# A nanobody against a Pseudomonas fluorescens DUF1652 protein

An isoleucine on a helix of the DUF1652 domain-containing protein from Pseudomonas fluorescens lay at the centre of this site, where the starting nanobody's CDR1 and CDR2 loops met.

Target sequence: MFLSALELRNIVESSFLPKRCQCTLSPDLLMTVKVYSDGETDQVDLLKTGIDAKSLNGCREINDLIATLRSDMQDRASIQTLHPDRQAL

Starting nanobody: QVQLQESGGGLVQPGGSLRLSCSASGSTSRILAMGWYRQALGKQRELVANINLLGFTTYIDSVKGRFTISRDNAKNMVYLQMNSLKPEDTAVYFCNAITPKSDYSPGRYEYWGQGTQVTVSS

The predicted pose of the binder on its target:
Amino acid sequence: MFLSALELRNIVESSFLPKRCQCTLSPDLLMTVKVYSDGETDQVDLLKTGIDAKSLNGCREINDLIATLRSDMQDRASIQTLHPDRQAL
Amino acid sequence: QVQLQESGGGLVQPGGSLRLSCSASGSTSRILAMGWYRQALGKQRELVANINLLGFTTYIDSVKGRFTISRDNAKNMVYLQMNSLKPEDTAVYFCNAITPKSDYSPGRYEYWGQGTQVTVSS
């Protein structure tokens, strides 16, 4: 991994601004990304778990992850009421 | 500590272009992302565009295709090229930078410039 865990978490979190985002890494380098809805709420716009951070070995891999997560978040926001959400806490 | 200074604002007619620049100084080696926000009179500050240190860019929908954010890491500069300007783009534009809070705590510091006025009026 070419970035420290703290650097990687901060880059991922800042990529969702102005939304509040919490990115965590397990000791096994499994990443969880939680993006909260705008406003004063605990409602979640995206929860993605089980991301293999060991494969994030360069700028392209990290930016592709960010683009995928943002696309997933938009899809959930567009159709959330029509599709049951499989999010895990 | 990071200091940010904006330049390039001004008065322009609809359809015109402006390029904003933001210079970062101080403890710039820790900057993880920089961006542009704007605040129109009587409104809340809103994100316009952001770029992380790896080059990933984001834009609000109303400026996509018209504005381009870019960053020169060697010069600690971020730019906003604004084309096809509309009266709705009139606002004070603020540069923003994000750094890690500390090696021991999660979170981040956000730094802001003083702003530069952009006015789009015929």

All structures and binding changes here were predicted by a computational model, and none was observed experimentally. Each step edited the parent sequence, meaning the best nanobody so far, and was compared with it. Numbering runs sequentially along each chain rather than following an antibody scheme.

## The loops around target N10 and I11

Step 1 changed G to K at position 107, where the CDR3 glycine grazed target N10. The variant was inferior by the score and was dropped. The model could not place it reliably, perhaps because lysine restricted a backbone that needed glycine's freedom.

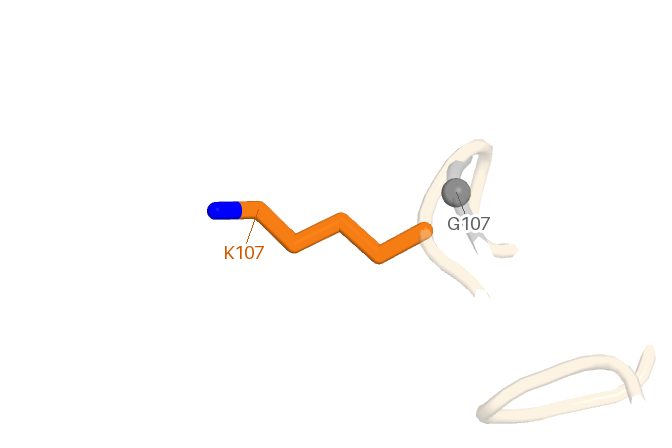
G to K at position 107, overlaid on the parent pose, with the old residue gray, the new one orange and no target residue (blue elsewhere) near enough to draw. Dashes in these pictures mark polar contacts in a single prediction; only those that persist from model to model count as bonds in the text.

Step 2 combined L to T at position 32 with F to V at position 56. The leucine lay against target N10 and I11, and the phenylalanine against target N63, I66, A67 and R70. Predicted affinity decreased, and neither edit was kept. No dependable pose emerged; either shorter side chain may have lost nonpolar contact.

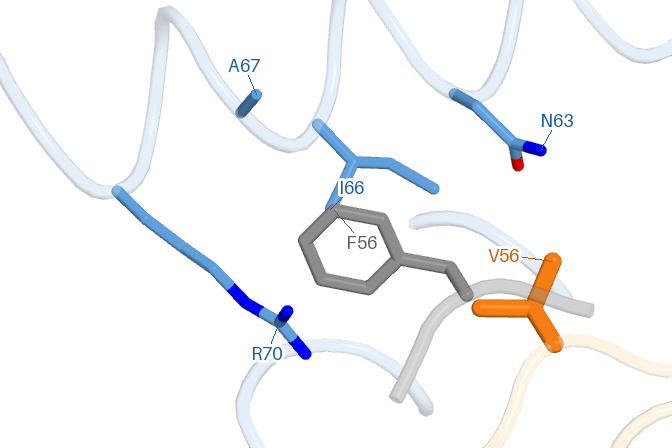
F to V at position 56, beside target N63, I66, A67 and R70.

Step 3 paired L to P at position 32, on target N10 and I11, with T to N at position 58, on target R70. The pair was predicted to be harmless but no help, so the parent sequence stayed. In a shifted pose, P32 met target E7 and N10, N58 hydrogen-bonded to the target's L17 backbone, and binder R30 formed a salt bridge with target E7. These gains apparently offset CDR2's lost contacts, including a hydrogen bond to target N63.

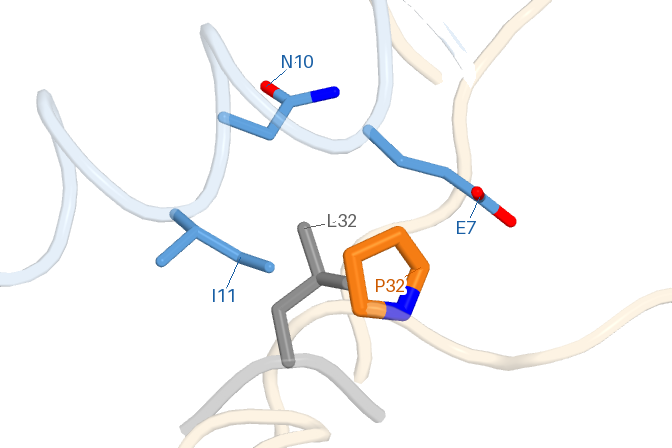
L to P at position 32, near target E7, N10 and I11.

Step 4 made L to I at position 32 and L to F at position 54. The former leucine touched target N10 and I11; the latter touched target I11, C59 and I62, its backbone hydrogen-bonded to N63. The modelled interaction got stronger, and both edits were carried forward. The new residues retained those contacts, F54 also reached target L3, and binder N52 gained a hydrogen bond to target N63. The ring plausibly filled this hydrophobic patch better, though the edits were not tested separately.

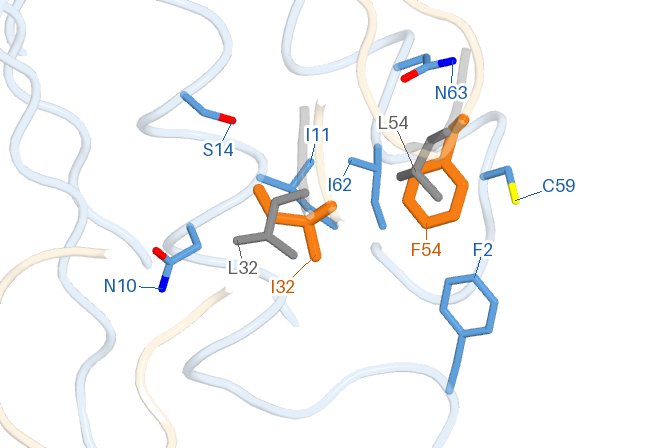
L to F at position 54 and L to I at position 32, among target F2, N10, I11, C59, I62 and N63.

Step 5 changed A to L at position 33, where alanine only brushed target S14. This was predicted to be helpful and joined the parent sequence. Leucine packed against that serine, probably filling spare room, and binder I98 regained a contact with target L17 lost in step 4.

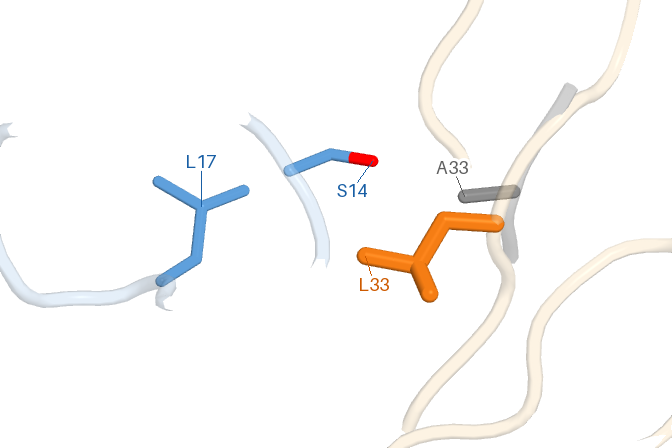
A to L at position 33, beside target S14 and L17.

## CDR2 and the target surface beneath it

Step 6 brought G to N at position 55, which skimmed target N63, and F to W at position 56, which covered target N63, I66, A67 and R70. By the model, the variant was much less likely to bind, and it was discarded. Its placement was uncertain. The bulkier ring or the loss of a flexible glycine could have been responsible.

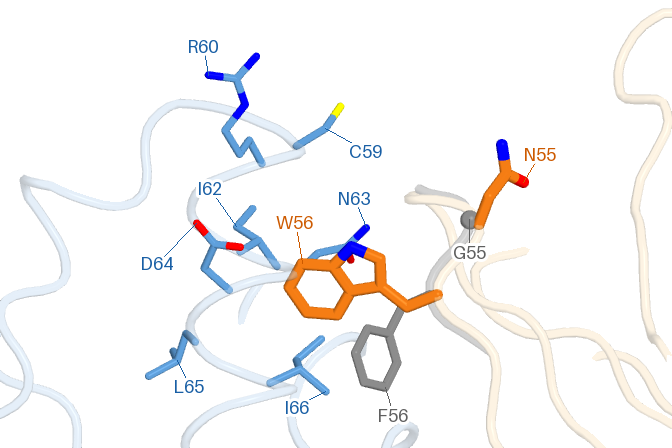
F to W at position 56 and G to N at position 55, overlaid on the parent pose near target C59, I62, N63 and I66.

Step 7 changed only F to Q at position 56, the ring on target N63, I66, A67 and R70. Predicted affinity decreased sharply, so phenylalanine stayed. No trustworthy pose was found, suggesting that a polar amide could not replace a broad nonpolar face.

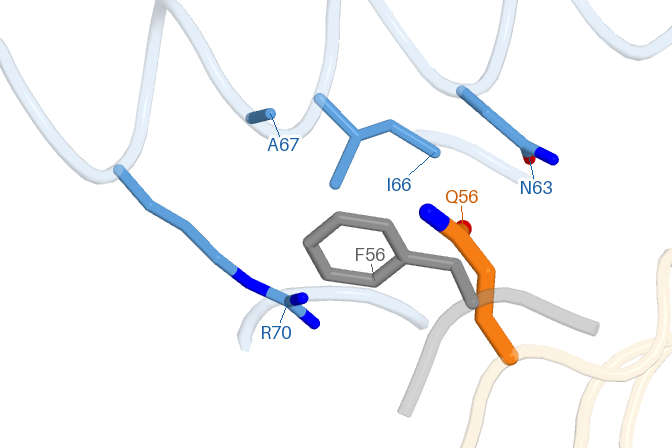
F to Q at position 56, with target N63, I66, A67 and R70.

Step 8 was F to K at position 54, whose ring sat among target L3, I11, C59 and I62. The edit was predicted to be very harmful and was rejected. The model settled on no clear pose, probably because burying a charge there was costly.

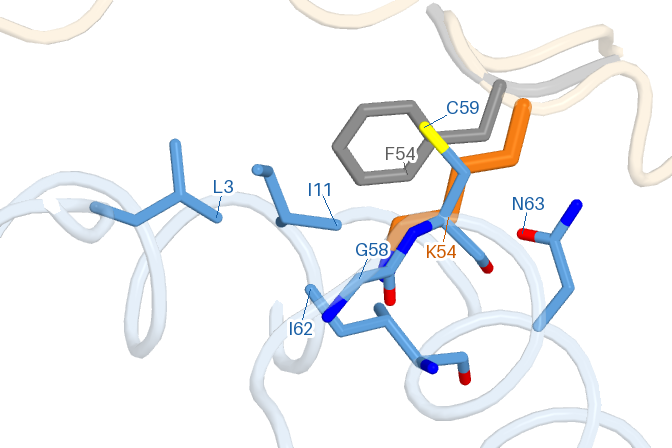
F to K at position 54, overlaid on the parent pose among target L3, I11, C59, I62 and N63.

Step 9 changed N to T at position 50, which lightly touched target L17. The variant was about level by the score and was not adopted. Threonine made no lasting target contact, but there had apparently been little to lose.

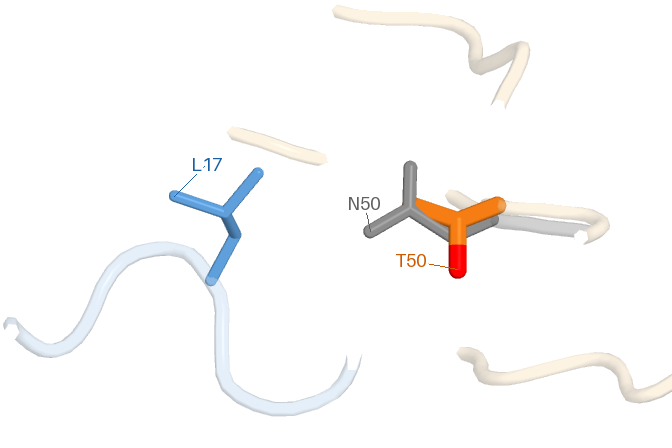
N to T at position 50, near target L17.

Step 10 joined F to Y at position 54, on target L3, I11, C59 and I62, with G to K at position 107, at the edge of target N10. The modelled interaction got much weaker, and both were dropped. No reliable pose remained. Tyrosine's hydroxyl may have suited the nonpolar patch poorly, but the lysine had already been unfavorable alone.

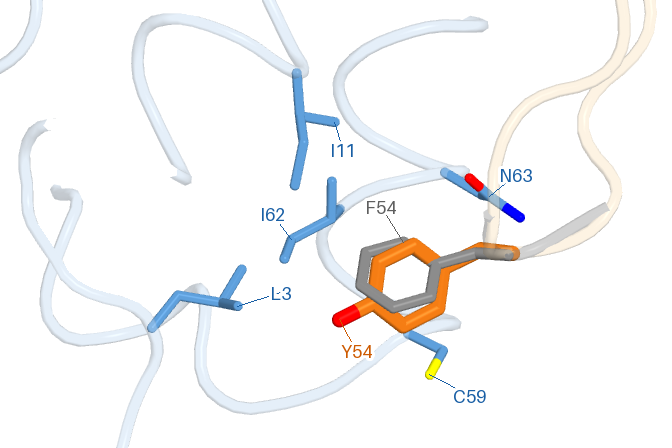
F to Y at position 54, overlaid on the parent pose beside target L3, I11, C59, I62 and N63.

Step 11 tried F to S at position 54, in that same patch around target I11. The result was far inferior by the score and was set aside. The model could not position it with confidence; small, polar serine presumably left the patch uncovered.

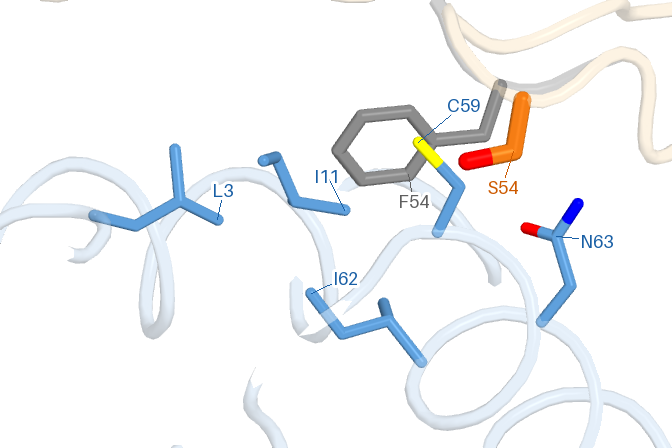
F to S at position 54, overlaid on the parent pose with target L3, I11, C59, I62 and N63.

## Packing along the two target helices

Step 12 made L to I at position 53, on target I11, and P to G at position 100, on target L6 and N10. Predicted affinity decreased, and the parent sequence stood. I53 kept its contact, whereas G100 lost target L6 and hardly reached N10. Losing proline's packing and rigidity was the likelier cause, though it was not isolated.

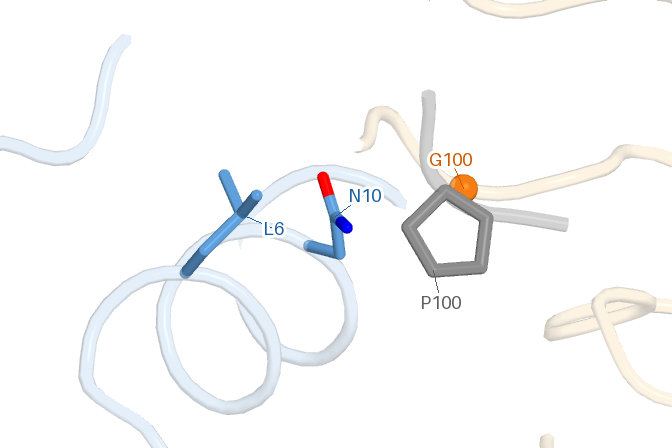
P to G at position 100, beside target L6 and N10.

Step 13 changed F to M at position 56, over target N63, I66, A67 and R70. The model judged this much less likely to bind, and it was not kept. Methionine touched the same residues and binder T58 gained a hydrogen bond to target R70, but binder N52 and I98 lost their holds on target N63 and L17. A flat, rigid ring seemed to matter beyond hydrophobicity alone.

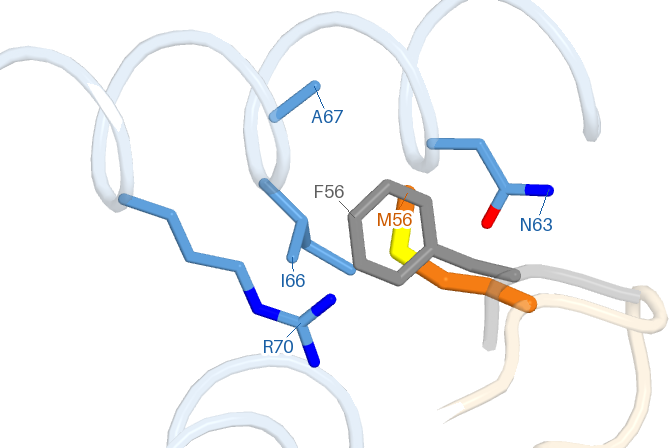
F to M at position 56, against target N63, I66, A67 and R70.

Step 14 combined I to K at position 32, on target N10 and I11, with P to V at position 100, on target L6 and N10. The pair was predicted to be strongly harmful and was dropped. Without a credible pose, either a charge beside target I11 or a reshaped CDR3 could explain it.

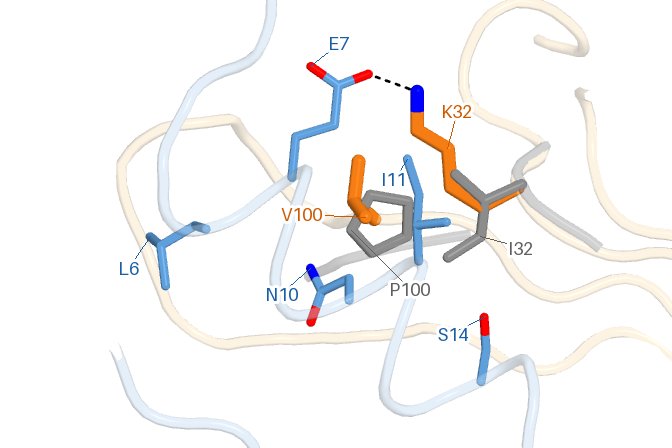
I to K at position 32 and P to V at position 100, near target L6, E7, N10, I11 and S14.

Step 15 made N to S at position 52, which hydrogen-bonded to target N63, and F to R at position 54, which packed on target L3, I11, C59 and I62. The modelled interaction got far weaker, so neither was retained. In a different pose, S52 hydrogen-bonded to target E7, while R54 formed a salt bridge with E7 and a hydrogen bond to the target's F2 backbone. These polar links apparently could not repay the lost hydrophobic packing.

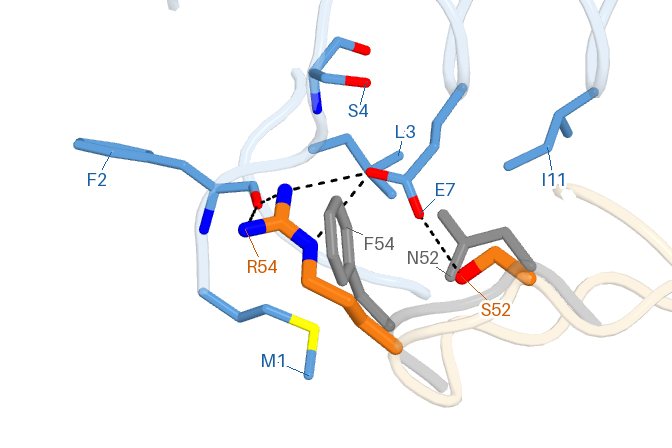
F to R at position 54 and N to S at position 52, with the old binder overlaid on the new pose near target F2, L3, E7 and I11.

Step 16 paired I to M at position 32, on target N10 and I11, with S to D at position 105, which had no persistent target contact. The variant was superior by the score and became the parent sequence. M32 additionally reached target E7. Binder N50 hydrogen-bonded to the target's L17 backbone, and binder N52 bonded to target S15 and packed on I11, which binder L53 released. Flexible methionine may have let the loops settle closer, but an indirect effect of D105, still out of contact, could not be excluded.

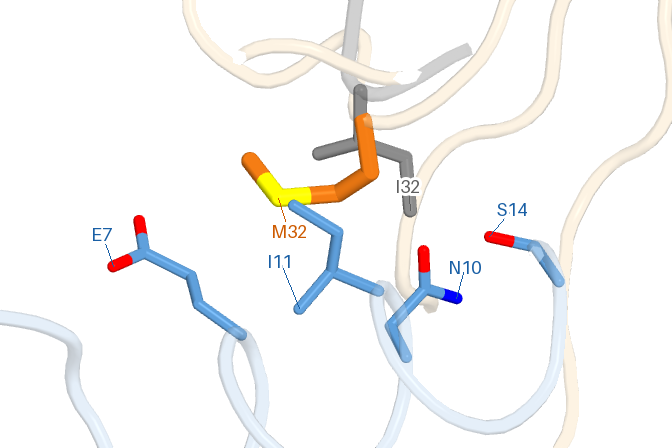
I to M at position 32, beside target E7, N10, I11 and S14.

Step 17 made P to T at position 100, on target L6 and N10, and D to S at position 103, which grazed target L6. Predicted affinity decreased steeply, and both were rejected. T100 held only target N10, S103 made glancing contacts, and binder M32, N50 and N52 each lost a contact. Proline may have been bracing the wider interface, although the aspartate could also have mattered.

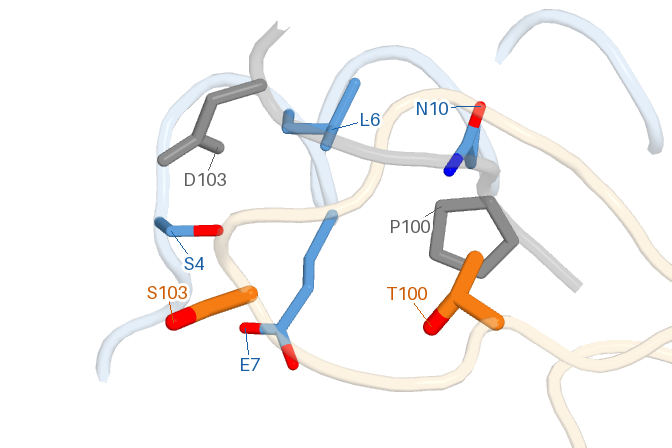
P to T at position 100 and D to S at position 103, near target S4, L6, E7 and N10.

Step 18 changed F to G at position 54, whose ring by then touched target F2 as well as L3, I11, C59 and I62. This was predicted to be severely harmful and was discarded. No convincing pose survived, consistent with glycine leaving the hydrophobic patch empty.

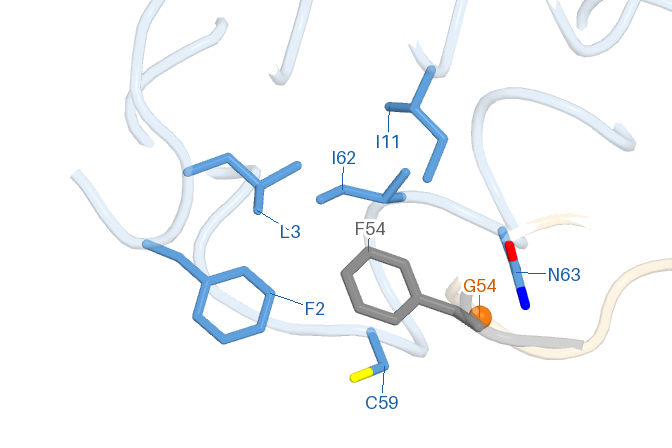
F to G at position 54, overlaid on the parent pose among target F2, L3, I11, C59, I62 and N63.

## What the target wants from a binder

The best design came from step 16 and carried M32, L33, F54 and D105. It was far superior to the start by the score, with a confidently predicted interface.

Final nanobody: QVQLQESGGGLVQPGGSLRLSCSASGSTSRIMLMGWYRQALGKQRELVANINLFGFTTYIDSVKGRFTISRDNAKNMVYLQMNSLKPEDTAVYFCNAITPKSDYDPGRYEYWGQGTQVTVSS

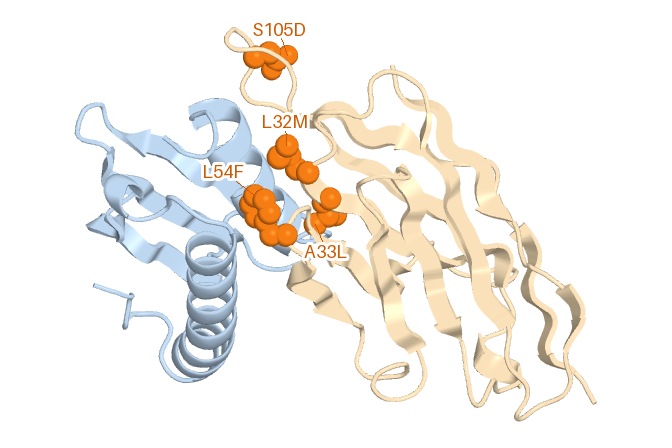
The final complex, with the target pale blue, the binder pale orange and side chains differing from the start as orange spheres.

The predictions favored two CDR2 phenylalanines: F54 on target F2, L3, I11, C59 and I62, and F56 on target N63, I66, A67 and R70. They also favored a sizeable nonpolar residue at binder position 32 over target I11, leucine at 33 against target S14, and proline at 100 on target L6 and N10, although 32 and 100 were only edited in pairs. Around this core, binder N52 hydrogen-bonded to target S15 and N63, and binder R30 paired with target E7.

The model disfavored charged, polar or tiny residues at binder position 54, every replacement tried at 56, every variant that replaced P100, and lysine at 107.